# Exploring substitutions in a minibinder against a MaoC-like protein

The target is a MaoC-like domain-containing protein from Clupeocephala, a group of bony fishes, and its sequence here may cover just one domain. The site was a patch of strands and adjoining loops, with aromatic and methionine side chains flanked by charged ones.

Target sequence: MSFLWRSIINKPRLCLSSITTALPSCRLLHVGQQASITKAFSTRDVELFAELTGDNNPLHLDPDYARTTSFEAPIVHGVLINGLISAVLGTRMPGHGCVFLYQEIRFPAPLYVGEEVLAEAEIRKIKMSFAFIAVKCSVKDKVVMEGEVMVMMPEEQQQQKS

Starting design, a 70-residue helical minibinder: GPPITWRQFQDEVFSEAGVARYEREYQARLAAARARSGDKSAAADLRHRFLAGHETMQEHLDEFERRRRQ

Here is the predicted structure of the unmutated complex.
Amino acid sequence: MSFLWRSIINKPRLCLSSITTALPSCRLLHVGQQASITKAFSTRDVELFAELTGDNNPLHLDPDYARTTSFEAPIVHGVLINGLISAVLGTRMPGHGCVFLYQEIRFPAPLYVGEEVLAEAEIRKIKMSFAFIAVKCSVKDKVVMEGEVMVMMPEEQQQQKS
Amino acid sequence: GPPITWRQFQDEVFSEAGVARYEREYQARLAAARARSGDKSAAADLRHRFLAGHETMQEHLDEFERRRRQ
């Protein structure tokens, strides 16, 4: 059985204003370039995400409910973990202006509220205006999310490592 | 047979033939966008190039998804 969780982006065309902004970041990209962020999602963070999205599944919010499940404690929303990857890609590397086109990701183990997670990204391939970026989130040796993302970069960032 | 994999998609679309196909489709879209545009600024043209590339690759990704579900 495949444990791959596919993020299907069947979306309307991008808003033209989102594409036309002049973005000063991320001028030089190369294969092997890396970026990361460390974070511990608090109960408050998870509550805010639940408020924003409407996903108030008690598995994430209610310790008494979570205790009755196989997880035994509240876990962070899988898509919120992916949101940390989005922050790495959109603010660190490749940086401003890149656009997600496709993702294949999976969640091999749960991330518990309060655990410190390391979100990592590495450029594996650059071709034309596109980058293929390996992504992983881990708590020490426990992988809580991993996969690959394809992004489109503005022309200023389309350099192939030589 | 087995569905196309993500790695096989990458190898196909970025092969010599795949790049040539992408480039033809991209240039056709870009030409159409330029023809429809009254705005000749550098900013507008950058937008046309970005959108043409994005839309062209979205079609290749749609094809990949159809082949993967077979």

The structures and outcomes below came from computation, and remain predictions that no experiment has checked. Each trial made substitutions in the working design, the best binder up to that point, and was compared with it.

## Trial 1: Trp6Leu, Glu55Asp, Gln58Glu

With leucine in place of Trp6, aspartate in place of Glu55 and glutamate in place of Gln58, the design was predicted to bind much more weakly. No reliable pose emerged. Trp6, in helix 1, had rested against the target's Tyr102, Glu104, Phe132 and Met150 and hydrogen-bonded to its Glu148, while the other two, in helix 3, contributed little contact. Losing the ring was a plausible cause, but was not isolated.

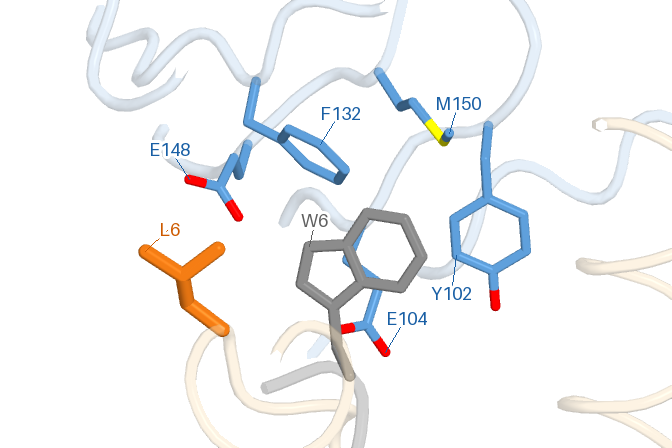
Leucine in place of Trp6, overlaid on the earlier pose near target Tyr102, Phe132 and Glu148, with the old side chain gray, the new one orange and target residues blue. These views use one predicted model apiece and draw its polar contacts as dashes; the description keeps to bonds found in a majority of the models.

## Trial 2: Trp6Asp, Phe14Leu, Phe50Tyr

Aspartate in place of Trp6, leucine in place of Phe14 and tyrosine in place of Phe50 together brought a large predicted loss. Phe14, in helix 1, had touched target Lys127, Met128, Phe130 and Phe132; Phe50, in helix 3, had met target Val99 and Met152. Each substitution shrank a nonpolar surface or added polarity, and the pose became uncertain.

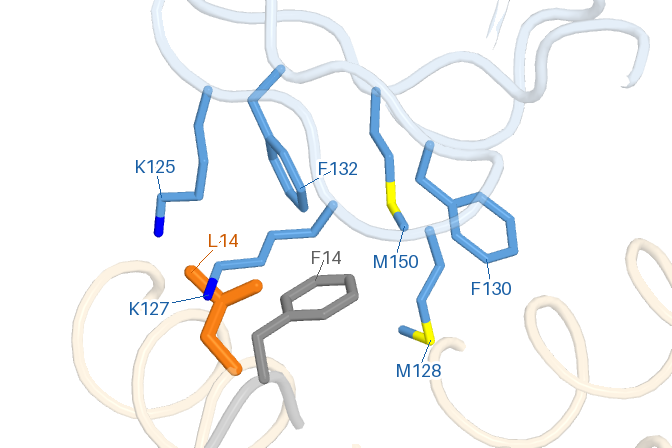
Leucine in place of Phe14, overlaid on the earlier pose near target Lys127, Met128 and Phe130.

## Trial 3: Gln10Glu, Asp11Tyr, Phe64Met

Glutamate in place of Gln10, tyrosine in place of Asp11 and methionine in place of Phe64 were predicted to weaken binding greatly. In helix 1, Gln10 had touched target Phe132 and hydrogen-bonded to target Glu148, which a glutamate might repel. Asp11 had grazed target Lys125, and Phe64, in helix 3, had leaned on target Tyr102. No dependable pose was found, and the effects could not be separated.

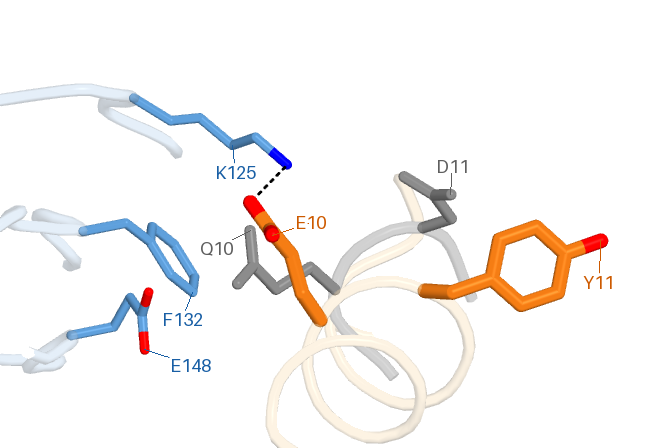
Glutamate in place of Gln10 and tyrosine in place of Asp11, with target Lys125, Phe132 and Glu148.

## Trial 4: Glu55Gln

Glutamine in place of Glu55 gave a large predicted loss and left the pose unresolved. Glu55 had no stable contact with the target, so the contacts did not explain why removing its charge mattered.

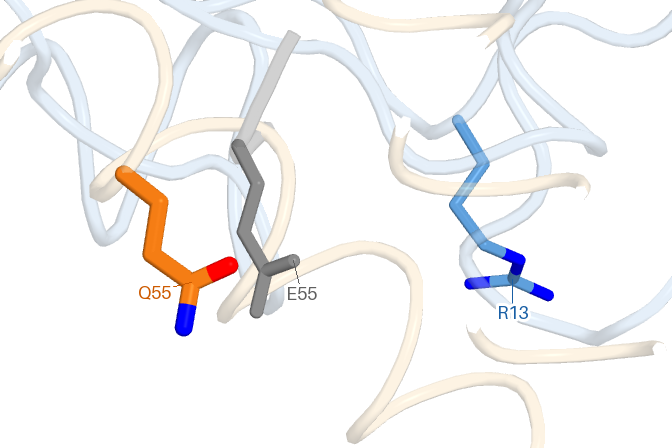
Glutamine in place of Glu55, with target Arg13.

## Trial 5: Gln10Leu

With leucine in place of Gln10, the design was predicted to bind more weakly. It could not be placed reliably. Leucine cannot hydrogen-bond to target Glu148, and perhaps offered too little packing in exchange.

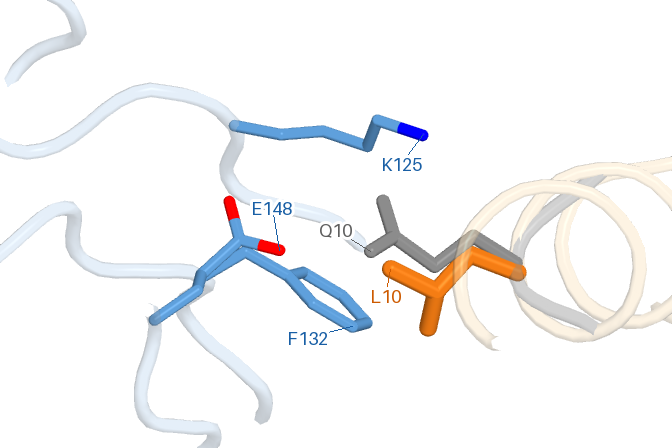
Leucine in place of Gln10, overlaid on the earlier pose near target Phe132 and Glu148.

## Trial 6: Gln10Phe

Phenylalanine in place of Gln10 produced a large predicted loss, again without a trustworthy pose. It too gave up the hydrogen bond, and this ring apparently found no compensating fit beside target Phe132.

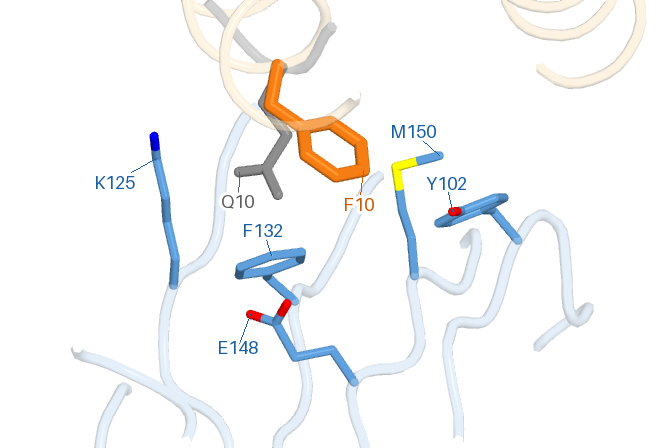
Phenylalanine in place of Gln10, with target Lys125, Phe132 and Glu148.

## Trial 7: Phe14Trp

Predicted binding was far weaker with tryptophan in place of Phe14. The pose was uncertain, but the larger ring may not have fitted the space phenylalanine filled among target Lys127, Met128, Phe130 and Phe132.

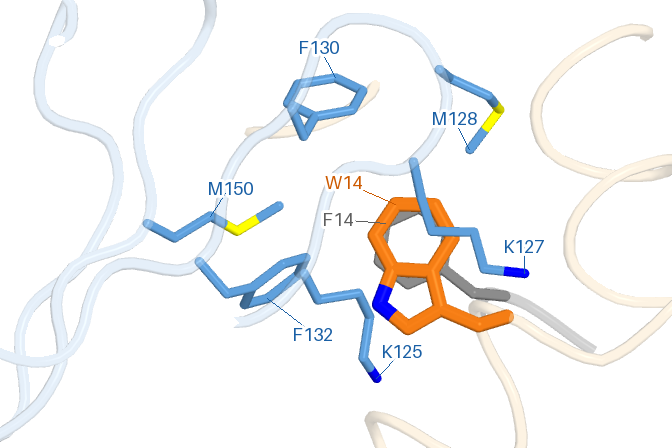
Tryptophan in place of Phe14, overlaid on the earlier pose near target Met128, Phe130 and Phe132.

## Trial 8: Leu51Ile

Isoleucine in place of Leu51 left predicted binding about unchanged. The pose shifted, but neither side chain at this helix 3 position held on to the target. The substitution was not kept.

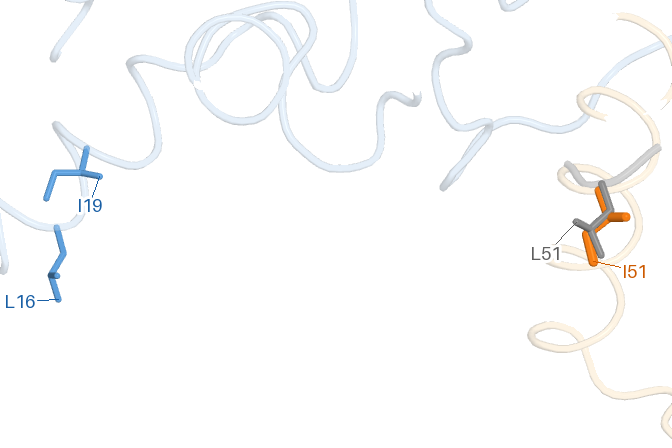
Isoleucine in place of Leu51, with target Leu16 and Ile19.

## Trial 9: Trp6Asn

A large predicted loss followed from asparagine in place of Trp6. No convincing pose remained. Asparagine can donate hydrogen bonds, but probably could not replace a broad ring against target Tyr102 and Phe132.

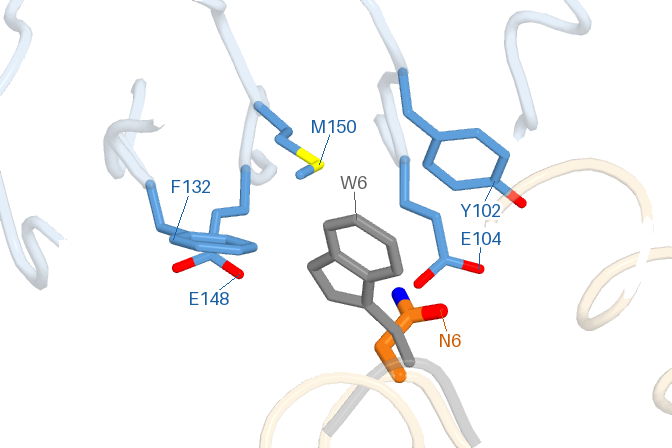
Asparagine in place of Trp6, overlaid on the earlier pose near target Tyr102, Phe132 and Glu148.

## Trial 10: Glu55Met

With methionine in place of Glu55, the design was predicted to bind much more weakly. As with glutamine, the charge was gone and the pose unreliable, with no lost contact to account for it. The starting sequence remained the working design.

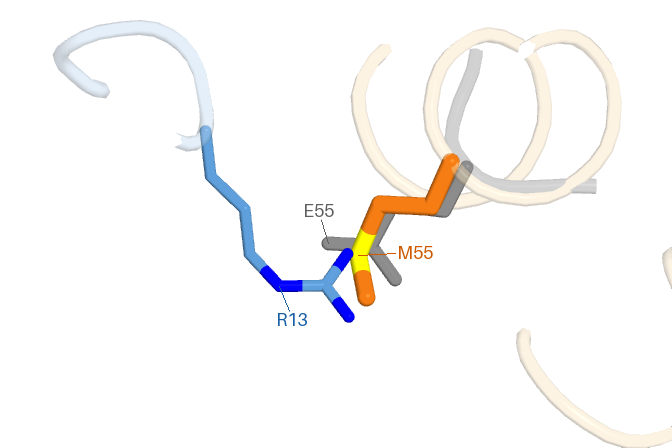
Methionine in place of Glu55, overlaid on the earlier pose near target Arg13.

## Trial 11: Trp6Phe

Phenylalanine in place of Trp6 was predicted to bind more tightly, and the variant became the working design. The smaller ring still met target Tyr102, Glu104 and Phe132. It lost contact with target Met150 and touched Glu148 without a hydrogen bond, suggesting that aromatic packing mattered more than that bond.

The pose also shifted. The binder's Gln10 now lay against target Lys125, and its Asp11 formed a salt bridge with that lysine, although its Arg7 came near the like-charged target Arg124.

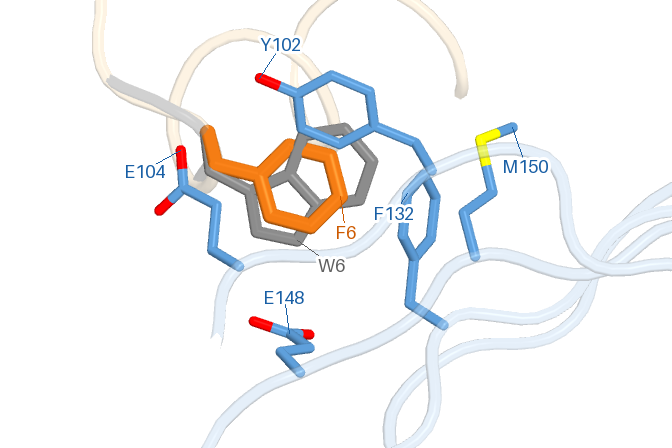
Phenylalanine in place of Trp6, with the old binder overlaid on the new pose near target Tyr102, Phe132 and Glu148.

## Trial 12: Phe64Leu

Leucine in place of Phe64 caused a large predicted loss, with no credible pose. Like the earlier methionine, leucine is nonpolar but lacks a flat face, which may be what target Tyr102 required.

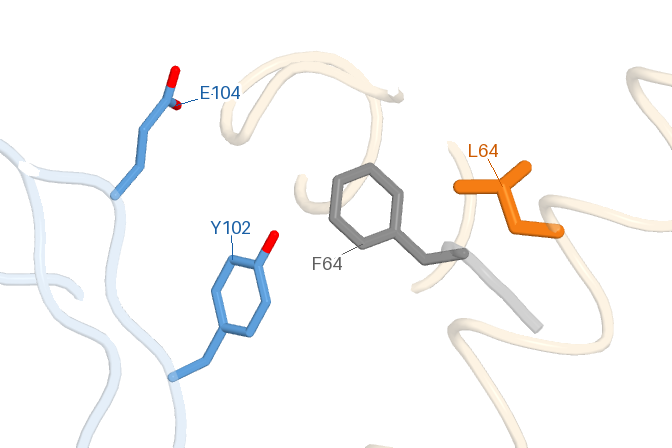
Leucine in place of Phe64, with target Tyr102 and Glu104.

## Trial 13: Gly53Arg

Arginine in place of Gly53 brought a predicted gain and was carried forward. The glycine, in helix 3, had only skimmed target Phe130 and Met152. Arginine reached a target loop, hydrogen-bonding to the backbone of Met153 and lying against Glu155. Its length and positive charge probably suited this acidic edge. Elsewhere, the binder's Arg7 was no longer near target Arg124, and its His54 lost contact with target Leu101.

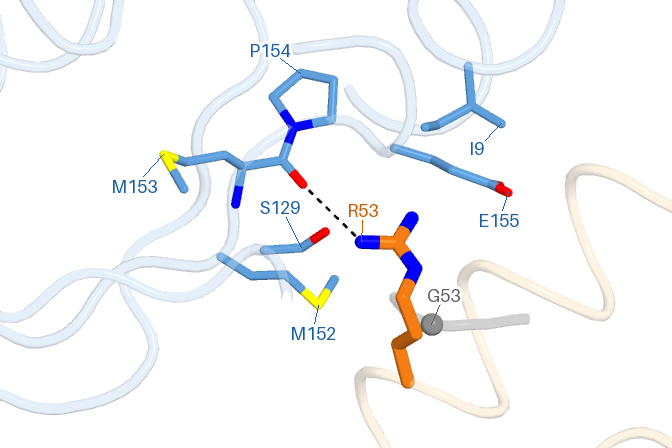
Arginine in place of Gly53, with target Met152, Met153 and Glu155.

## Trial 14: Leu51Pro

The design with proline in place of Leu51 was predicted to bind more weakly. Neither residue made lasting target contact. Proline lacks the backbone hydrogen that a helix needs, so it may have disturbed helix 3.

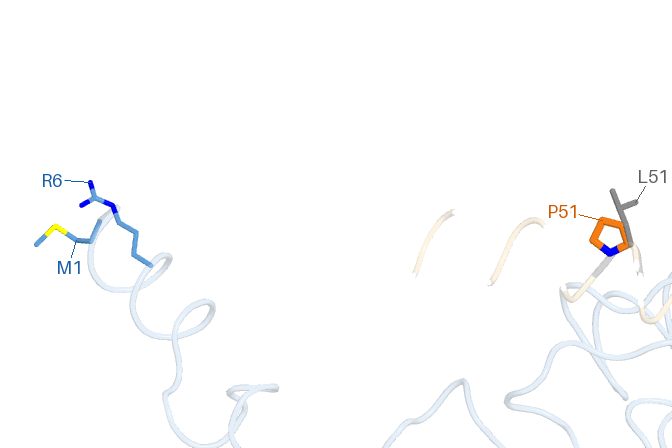
Proline in place of Leu51, with target Met1 and Arg6.

## Trial 15: Leu46Ile

Isoleucine in place of Leu46 made little predicted difference and was not adopted. Leu46, in helix 3, by now only brushed target Glu155, and losing that marginal contact seemed to cost little.

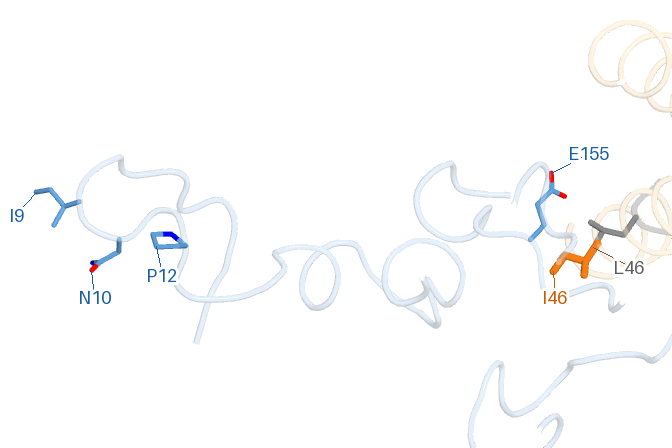
Isoleucine in place of Leu46, with target Pro12 and Glu155.

## Trial 16: Val19Ala

Alanine in place of Val19 was predicted to weaken binding sharply. The valine, in helix 2, had sat against target Met128, whereas alanine merely grazed target Lys127. The binder's Phe9 and Val13 also left target Phe132, and its Gln10 lost a hydrogen bond to target Lys125. Valine's bulk may therefore have helped seat helix 1.

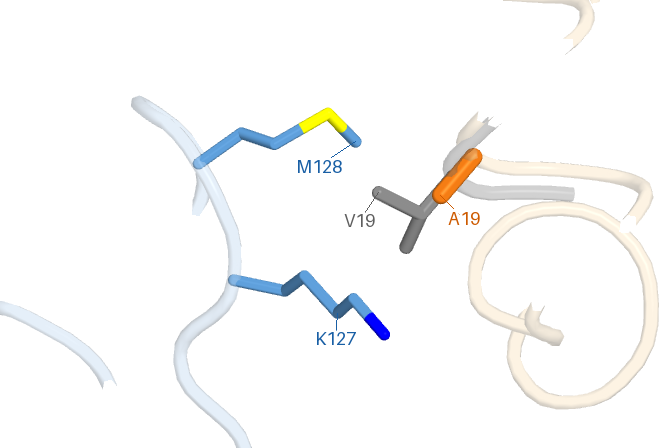
Alanine in place of Val19, with target Lys127 and Met128.

## Trial 17: Gln10Trp, Glu23Arg, Tyr26Phe

Tryptophan in place of Gln10, arginine in place of Glu23 and phenylalanine in place of Tyr26 left predicted binding roughly level, and the variant was set aside. Trp10 gave up hydrogen bonds to target Lys125 and Glu148 but spread across target Lys125, Ile126, Lys127, Phe130, Ala131, Phe132 and Met150. In helix 2, Arg23 rested on target Met128, which glutamate had hardly reached, while position 26 stayed out of contact.

As the pose shifted, the binder's Phe6 and Phe14 reached target Met150. However, Phe9 and Val13 left target Phe132, Phe14 left target Lys125, and Arg7 approached target Arg124 again. These changes may have offset one another.

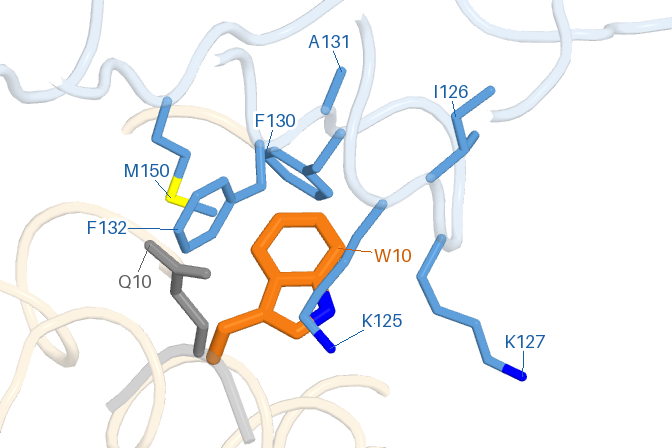
Tryptophan in place of Gln10, with target Lys125, Phe130, Phe132 and Met150.

## Trial 18: Arg7Glu, Gln10Trp, Glu23Arg

With glutamate in place of Arg7, tryptophan in place of Gln10 and arginine in place of Glu23, the design was predicted to bind more tightly. All three were kept. Trp10 and Arg23 made the same contacts as in the previous trial, similar exchanges occurred around them, and Phe6 also reached target Val149.

Arg7, in helix 1, had sat near the positive target Lys125. Glu7 formed a salt bridge with that lysine and touched target Phe132. Turning repulsion into attraction plausibly explained the advantage over the previous trial, although this variant also retained Tyr26.

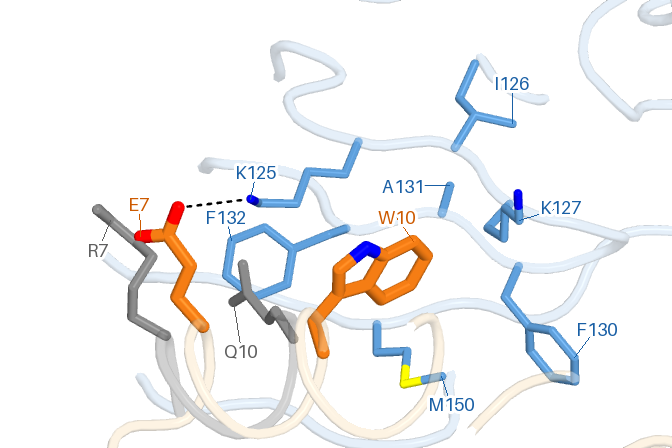
Tryptophan in place of Gln10 and glutamate in place of Arg7, with target Lys125, Phe132 and Met150.

## What this target wants from a binder

The best design overall came from trial 18 and carried Phe6, Glu7, Trp10, Arg23 and Arg53. It was predicted to bind far more tightly than the start, with a confidently modelled interface.

Final design: GPPITFEQFWDEVFSEAGVARYRREYQARLAAARARSGDKSAAADLRHRFLARHETMQEHLDEFERRRRQ

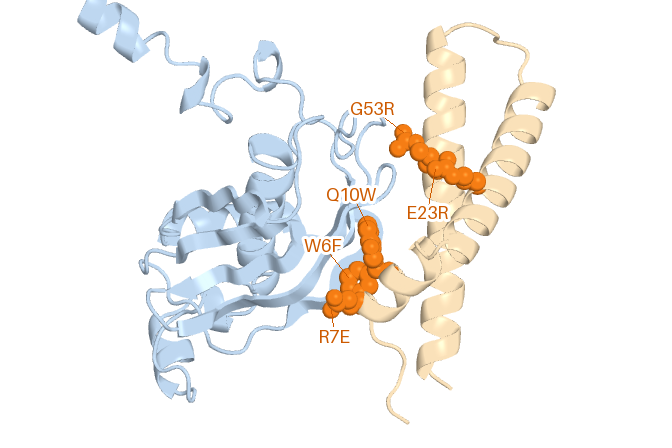
The final complex, with the target pale blue, the binder pale orange and side chains that differ from the start as orange spheres.

The predictions favored aromatic side chains on helix 1: phenylalanine at 6 and 14 and, alongside its accompanying substitutions, tryptophan at 10. Together these covered target Tyr102, Phe130, Phe132 and Met150. Acidic Glu7 and Asp11 paired with target Lys125. On helix 2, Val19, Tyr22 and Arg23 gathered around target Met128.

On helix 3, the predictions favored a ring at 64 against target Tyr102 and arginine at 53, which joined Arg49 in salt bridges to target Glu155. Phe50, His54, Met57 and Leu61 covered the patch around target Val99, Leu101 and Met152. Glu65 and Arg68 hydrogen-bonded to target Tyr102, with Arg68 also bridging to target Glu104. None of these supporting residues was tested alone.

The predictions argued against non-aromatic residues at 6 or 64, tryptophan at 14, leucine or phenylalanine at 10, alanine at 19, proline at 51 and probably positive charge at 7. They also favored keeping Glu55, for reasons the contacts did not reveal.